Student: A tyrosine set among aspartates marks this site on a Ruminococcus phage tail assembly chaperone protein. The binder is a nanobody, numbered sequentially rather than by an antibody scheme.

The target sequence is: MPKTLNFNKMQKPSLRIELADEKHTTIFVMPPTKGEIEAFGEISAKLGGNKLDEAIEMCAKLMSHNIAKIPITAETLADWDIYDIQMFYRTYIDYLLEIKNSKN

The starting binder is: QVQLVETGGGLVQTGGSLRLSCKASGRRVRRFPMGWFRQAPGKERDFVAKIIGRGGITTYADSVKGRFTISRDNASNMVYLLMNNLKPEDTAVYYCAAQDNVWSLGDSAEDFGYWGQGTQVTVSS

A model of the two together, with the target as the first chain:
Amino acid sequence: MPKTLNFNKMQKPSLRIELADEKHTTIFVMPPTKGEIEAFGEISAKLGGNKLDEAIEMCAKLMSHNIAKIPITAETLADWDIYDIQMFYRTYIDYLLEIKNSKN
Amino acid sequence: QVQLVETGGGLVQTGGSLRLSCKASGRRVRRFPMGWFRQAPGKERDFVAKIIGRGGITTYADSVKGRFTISRDNASNMVYLLMNNLKPEDTAVYYCAAQDNVWSLGDSAEDFGYWGQGTQVTVSS
């Protein structure tokens, strides 16, 4: 196979998350797809705020896009409360800003 | 799907006690803010008590503080309202409710998207 050094394919930062399961599973969330960005924006922009069920499903969807391809579902996040969801959203927004600021 | 079922209502004399129970299905009571509301005839649903988060942080309406205690059992997925020193003004249909708004920490009925059928509490003078 040809060997290529391509500066446009430099490794992008991932978001490291340690789950609160018994094994403290660690996942590395990759940058979102365009579809994921659009879905996140739609929920975040909804009038009257986000529903908890929709927010949990969005968290699971975003986290499922991880390097190890570990499936994350609402059941995986069964122990998350409203404060965990809020913290994930805040952290994920910061991550998106870091990706944006690091692009050249 | 989410179902909330209240039990434990009834007729009690002034100064008496009752414990209401709410069995939740389809949702973990630890995850979602859980609360109790009450509705007297001709009035809106009024906030009574709420329990939030893994730590079980509680808040109460001023009219019931010191007399009512909200609690939960995460293993059985139950929420309770212990009502002591009941007064005729506590007479109402009591509803178990679950909050479904991520950004609102208010105690308004609009912040709660899942409701039980209600249980009648009647306090005689």

Tutor: Every complex here is a computed model, so structures and binding outcomes alike are predictions, not measurements.

Student: Binder Phe32 in CDR1 rests against target Leu52, and binder Trp103 in CDR3 against target Asn50 and Tyr89. I'm deciding whether to order F32M+W103L. Does it bind better or worse than the start?

Tutor: Worse; predicted binding drops. The mutant finds no reliable placement. Losing two aromatic side chains probably costs packing surface, though I can't divide the blame.

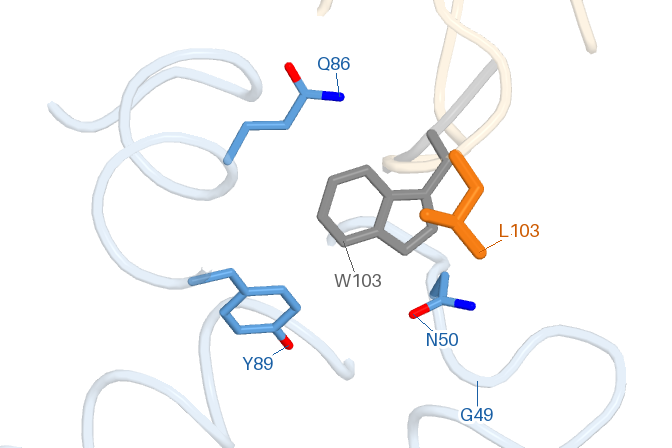
W103L is shown near target Asn50, Gln86 and Tyr89, with the old side chain gray, the new one orange and target residues blue. Here and below, any dashes link polar atoms that lie close in one sampled model; the text counts only contacts that most of the models share.

Student: Binder Arg31 hydrogen-bonds to the target backbone at Leu77, Trp80 and Ile82, while binder Pro33 touches target Ile82. R31D+P33A: keep or toss?

Tutor: Toss; modeled binding worsens. No convincing complex forms. Aspartate may be repelled by target Asp79 and Asp81, and alanine may loosen the loop.

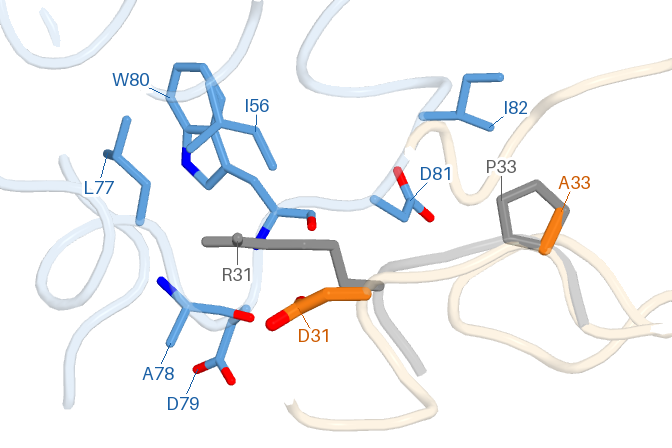
R31D+P33A is laid onto the earlier pose, beside target Asp79, Asp81 and Ile82.

Student: Binder Phe32 touches target Leu52, while Ser108 in CDR3 has no steady partner. Does F32Y+S108P disrupt association?

Tutor: No, association is predicted to improve, and this becomes the running best. Tyr32 keeps the Leu52 contact, Pro108 still has no steady partner, and binder Leu105 now meets target Gly48. Proline may stiffen CDR3, but either substitution could be responsible.

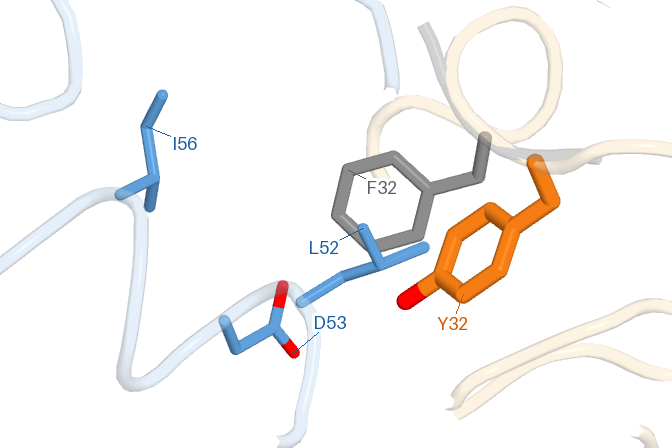
F32Y is shown with target Leu52, Asp53 and Ile56.

Student: Ile52 in the binder's CDR2 leans on target Tyr83. Is the effect of I52M on affinity positive, negative or null?

Tutor: Negative, in the prediction. Methionine only grazes the ring. Binder Ile57 also loses Tyr83, and binder Arg54 loses its salt bridge to target Asp81. The stiffer, branched isoleucine seems to position its neighbors.

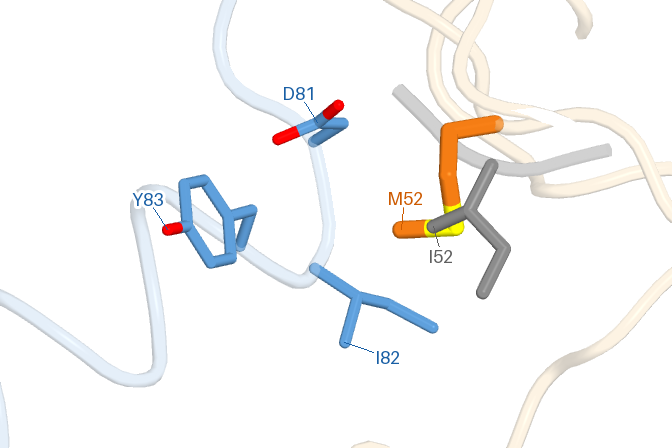
I52M is shown with target Asp81, Ile82 and Tyr83.

Student: Binder Arg31 now touches target Ile56 and Asp81 and bonds to the Leu77 and Trp80 backbone, while binder Ile52 meets target Tyr83. Would R31Y+I52M bind better or worse than the running best?

Tutor: Far worse; predicted binding drops sharply, with no dependable pose. I52M is already unfavorable alone, and a rigid ring at position 31 may fit poorly as well.

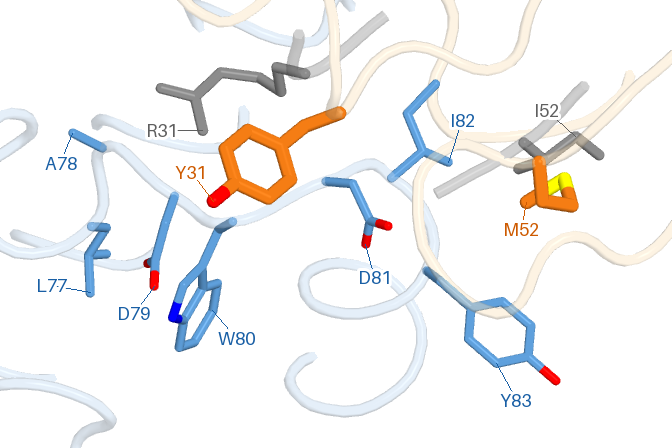
R31Y+I52M is shown with target Leu77, Trp80 and Tyr83.

Student: Binder Arg28 pairs with target Glu75 and touches Ala78. Binder Asp100 pairs with target Lys51 and bonds backbone to backbone with Leu52. Keep or toss R28S+D100G?

Tutor: Toss; computed binding is much worse, and the mutant has no settled position. Two salt bridges are removed together, and glycine may make CDR3 too flexible to hold its backbone pairing.

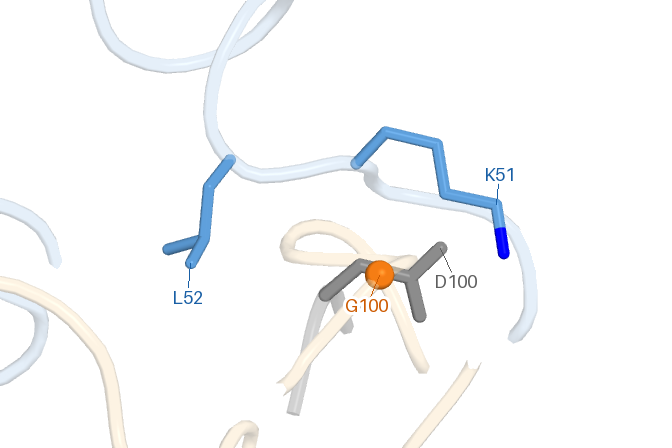
D100G is laid onto the earlier pose, beside target Lys51 and Leu52.

Student: Binder Gly53 skims target Asp81 and Tyr83. Binder Arg54 forms salt bridges with target Asp81 and Asp84, plus a backbone hydrogen bond to Asp81. Does G53H+R54A disrupt association?

Tutor: Yes, modeled association weakens. His53 touches Asp81, but Ala54 makes no lasting contact. Histidine probably cannot make up for the positive charge lost beside this acidic pair.

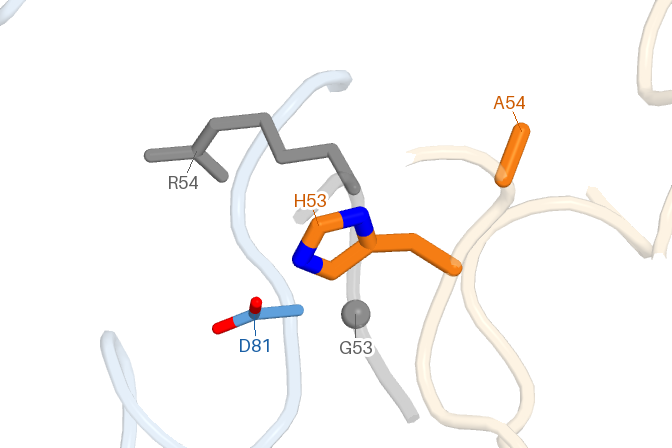
G53H+R54A is shown near target Asp81, with the old binder laid onto the new pose.

Student: Binder Arg31 reaches target Ile56, Leu77, Trp80 and Asp81, and binder Tyr32 covers target Leu52. Is R31F+Y32N positive, negative or null for affinity?

Tutor: Strongly negative, as computed. No trustworthy arrangement emerges. Phenylalanine cannot make arginine's side-chain hydrogen bonds, and a small, polar asparagine is probably a poor cover for leucine.

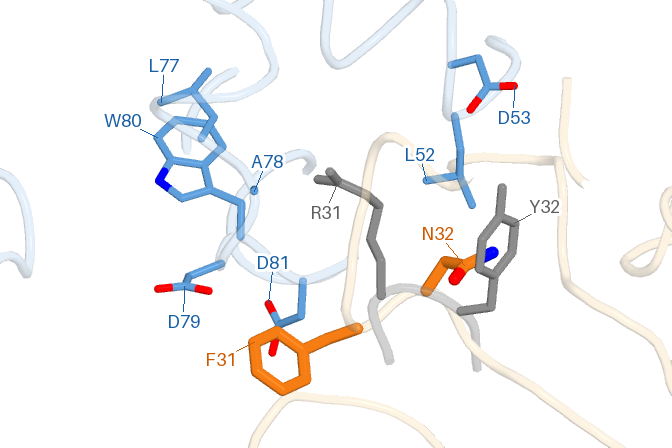
R31F+Y32N is shown with target Leu52, Leu77, Trp80 and Asp81.

Student: Binder Arg31 has those same partners, and Leu105 in CDR3 lies over target Gly48. If I order R31G+L105F, should I expect better or worse binding?

Tutor: Worse; binding is expected to drop. Gly31 makes only a backbone hydrogen bond to target Ile82, Phe105 has no steady contact, and binder Arg54 loses its Asp81 bridge. Removing the side chain at 31 plausibly leaves a gap, though this mutant doesn't isolate that.

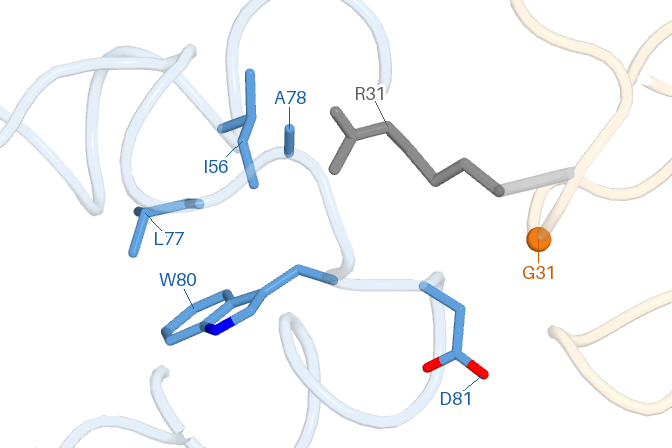
R31G is shown with target Ile56, Leu77, Trp80 and Asp81.

Student: Binder Arg54 holds target Asp81 and Asp84, and binder Asn101 bonds to the backbone of target Gly48. R54L+N101S: keep or toss?

Tutor: Toss; predicted binding worsens. Ser101 keeps the Gly48 bond and Leu54 keeps the backbone bond to Asp81, but both salt bridges vanish. That makes lost charge the likelier cause.

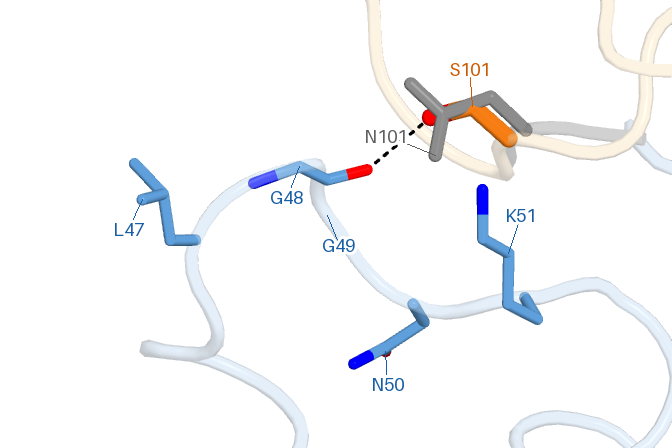
N101S is shown with target Gly48, Gly49 and Asn50.

Student: Binder Arg31 spans target Ile56, Leu77, Trp80 and Asp81, and binder Ile52 lies against target Tyr83. Does R31S+I52G disrupt association?

Tutor: Yes, the model has it weakening. Ser31 touches target Leu52 and keeps the Trp80 bond, while Gly52 hardly reaches Asp81 or Tyr83. Binder Arg54, Val102 and Leu105 each lose a contact too, suggesting that the smaller side chains let the interface shift.

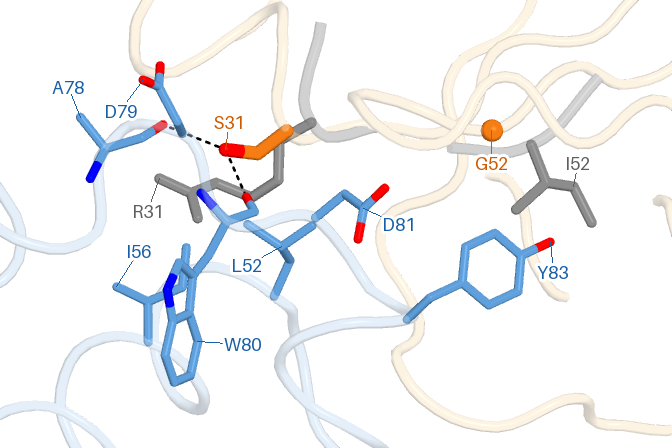
R31S+I52G is shown with target Leu52, Trp80, Asp81 and Tyr83.

Student: Binder Gly53 brushes target Asp81 and Tyr83, and binder Ile57 rests on that tyrosine. Is the effect of G53D+I57P positive, negative or null?

Tutor: Negative by a wide predicted margin, and the binder can't be placed with confidence. The new aspartate would face an acidic patch, and proline could distort CDR2; either might be enough.

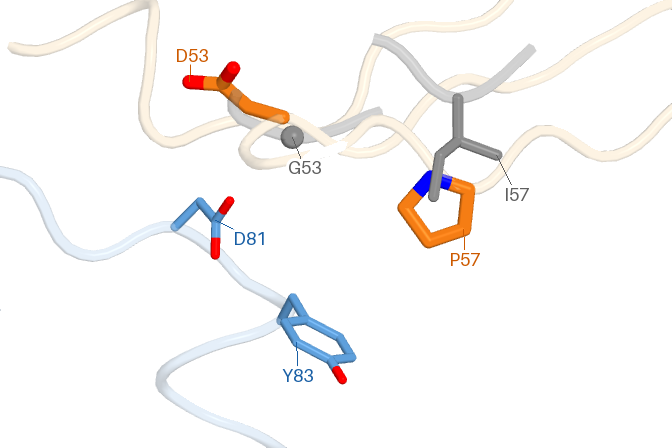
G53D+I57P is shown with target Asp81 and Tyr83.

Student: Binder Tyr32 sits against target Leu52. Would Y32M alone bind better or worse than the running best?

Tutor: Worse; computed binding drops. Met32 still touches Leu52, but binder Arg31 gives up target Ile56 and its bonds to Leu77 and Trp80, bonding to the Asp79 backbone instead. The aromatic ring may help hold CDR1 in place.

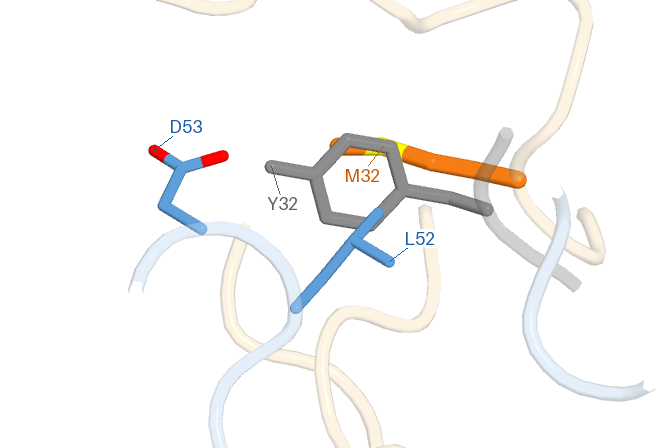
Y32M is shown with target Leu52 and Asp53.

Student: Binder Gly53 just reaches target Asp81 and Tyr83, and binder Gly55 has no regular partner. G53W+G55R: keep or toss?

Tutor: Keep; predicted binding improves, making this the running best. Arg55 lies against target Asp81 and Tyr83 and forms salt bridges with Asp81 and Asp84, although binder Arg54 loses its backbone bond to Asp81. Trp53 makes no steady contact. A second positive charge at the acidic pair is the natural explanation, but tryptophan could also shape the loop, and neither is tried alone.

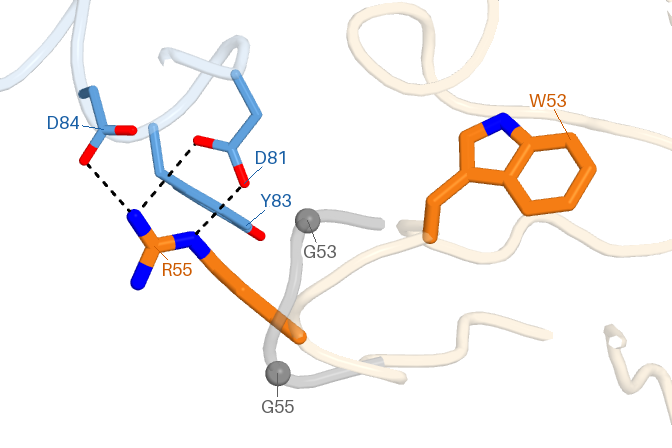
G53W+G55R is shown with target Asp81, Tyr83 and Asp84.

Student: Binder Arg31 still touches target Ile56 and Asp81 and bonds to the Leu77 and Trp80 backbone. Does R31M disrupt association?

Tutor: No, modeled association is promoted, and this is the new running best. Met31 nestles against target Leu52, Ile56 and Ile85, while binder Arg28 leaves target Glu75 and Ala78 to pair with Asp53. A flexible, nonpolar chain seems to suit this hydrophobic patch. Glycine and serine may be too small, aspartate too polar and rings too rigid, though each of those comes with a second substitution.

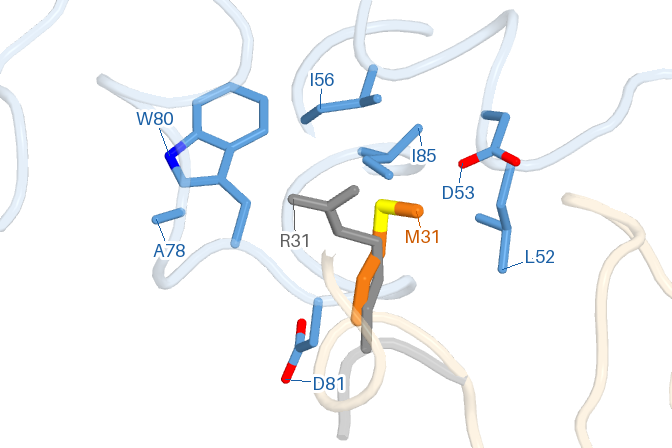
R31M is shown with target Leu52, Ile56 and Ile85.

Student: Binder Leu105 meets target Gly48, and binder Tyr114 only grazes target Asp53. Is L105F+Y114F positive, negative or null for affinity?

Tutor: About null, by prediction, so the running best stays. Phe105 keeps the Gly48 contact, Phe114 has no lasting partner, and binder Ile52 picks up target Tyr83. These two positions appear to tolerate such conservative changes.

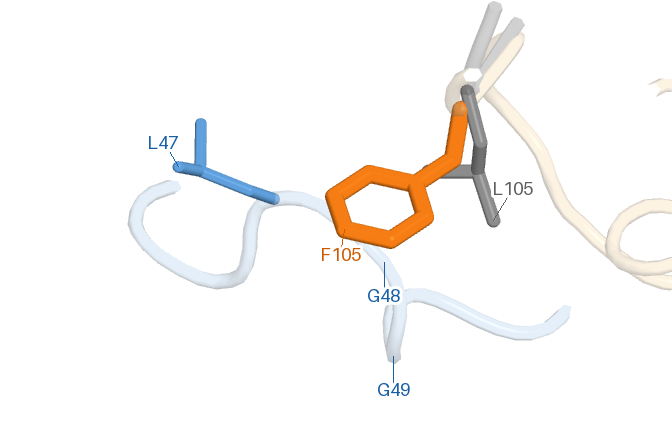
L105F is shown with target Leu47, Gly48 and Gly49.

Student: Binder Pro33 presses against target Ile82. I'm deciding whether to order P33L. Does it bind better or worse?

Tutor: Far worse; predicted binding falls steeply. Leu33 scarcely reaches Ile82, binder Met31 loses target Ile85, and binder Arg54 loses both salt bridges. Proline's compact ring probably sets a loop shape that other contacts depend on.

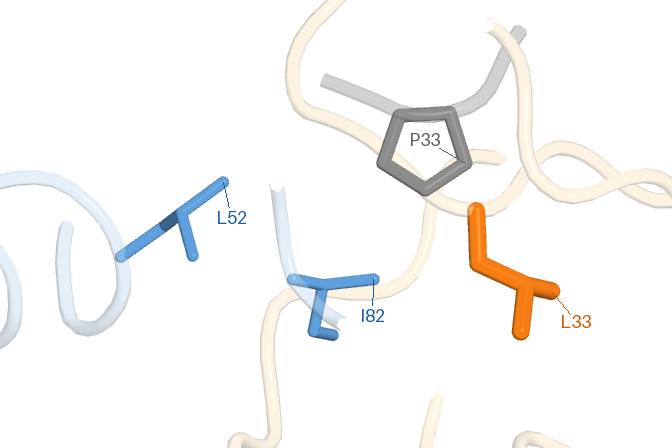
P33L is shown with target Leu52 and Ile82.

Student: Which design is best overall?

Tutor: The one carrying R31M+F32Y+G53W+G55R+S108P. It is predicted to bind far better than the start, with moderate confidence in the modeled interface.

Its sequence is: QVQLVETGGGLVQTGGSLRLSCKASGRRVRMYPMGWFRQAPGKERDFVAKIIWRRGITTYADSVKGRFTISRDNASNMVYLLMNNLKPEDTAVYYCAAQDNVWSLGDPAEDFGYWGQGTQVTVSS

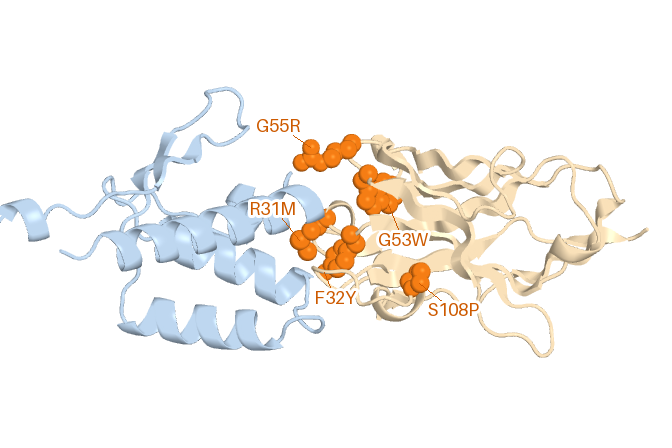
The final complex is shown with the target pale blue, the binder pale orange and the side chains that differ from the start as orange spheres.

Student: So what does this target want from a binder?

Tutor: The predictions favor nonpolar packing with complementary charges around it. In CDR1, that means flexible Met31 against target Leu52, Ile56 and Ile85, aromatic Tyr32 on target Leu52 with a hydrogen bond to Asp53, and Pro33 against target Ile82. Binder Arg28 adds a salt bridge to target Asp53.

In CDR2, they favor arginines at 54 and 55 facing target Asp81 and Asp84, with isoleucines kept at 52 and 57 near target Tyr83. In CDR3, Asp100 pairs with target Lys51 and Trp103 rests on target Gln86. Binder Val102, never varied, supplies backbone hydrogen bonds and touches target Asn50, Leu52 and Ile85.

The clearest substitutions to avoid are P33L, Y32M and I52M, each predicted to weaken binding alone. The paired mutants also argue, less directly, against removing the salt bridges, putting acidic residues near target Asp81, or placing very small or aromatic side chains at binder position 31.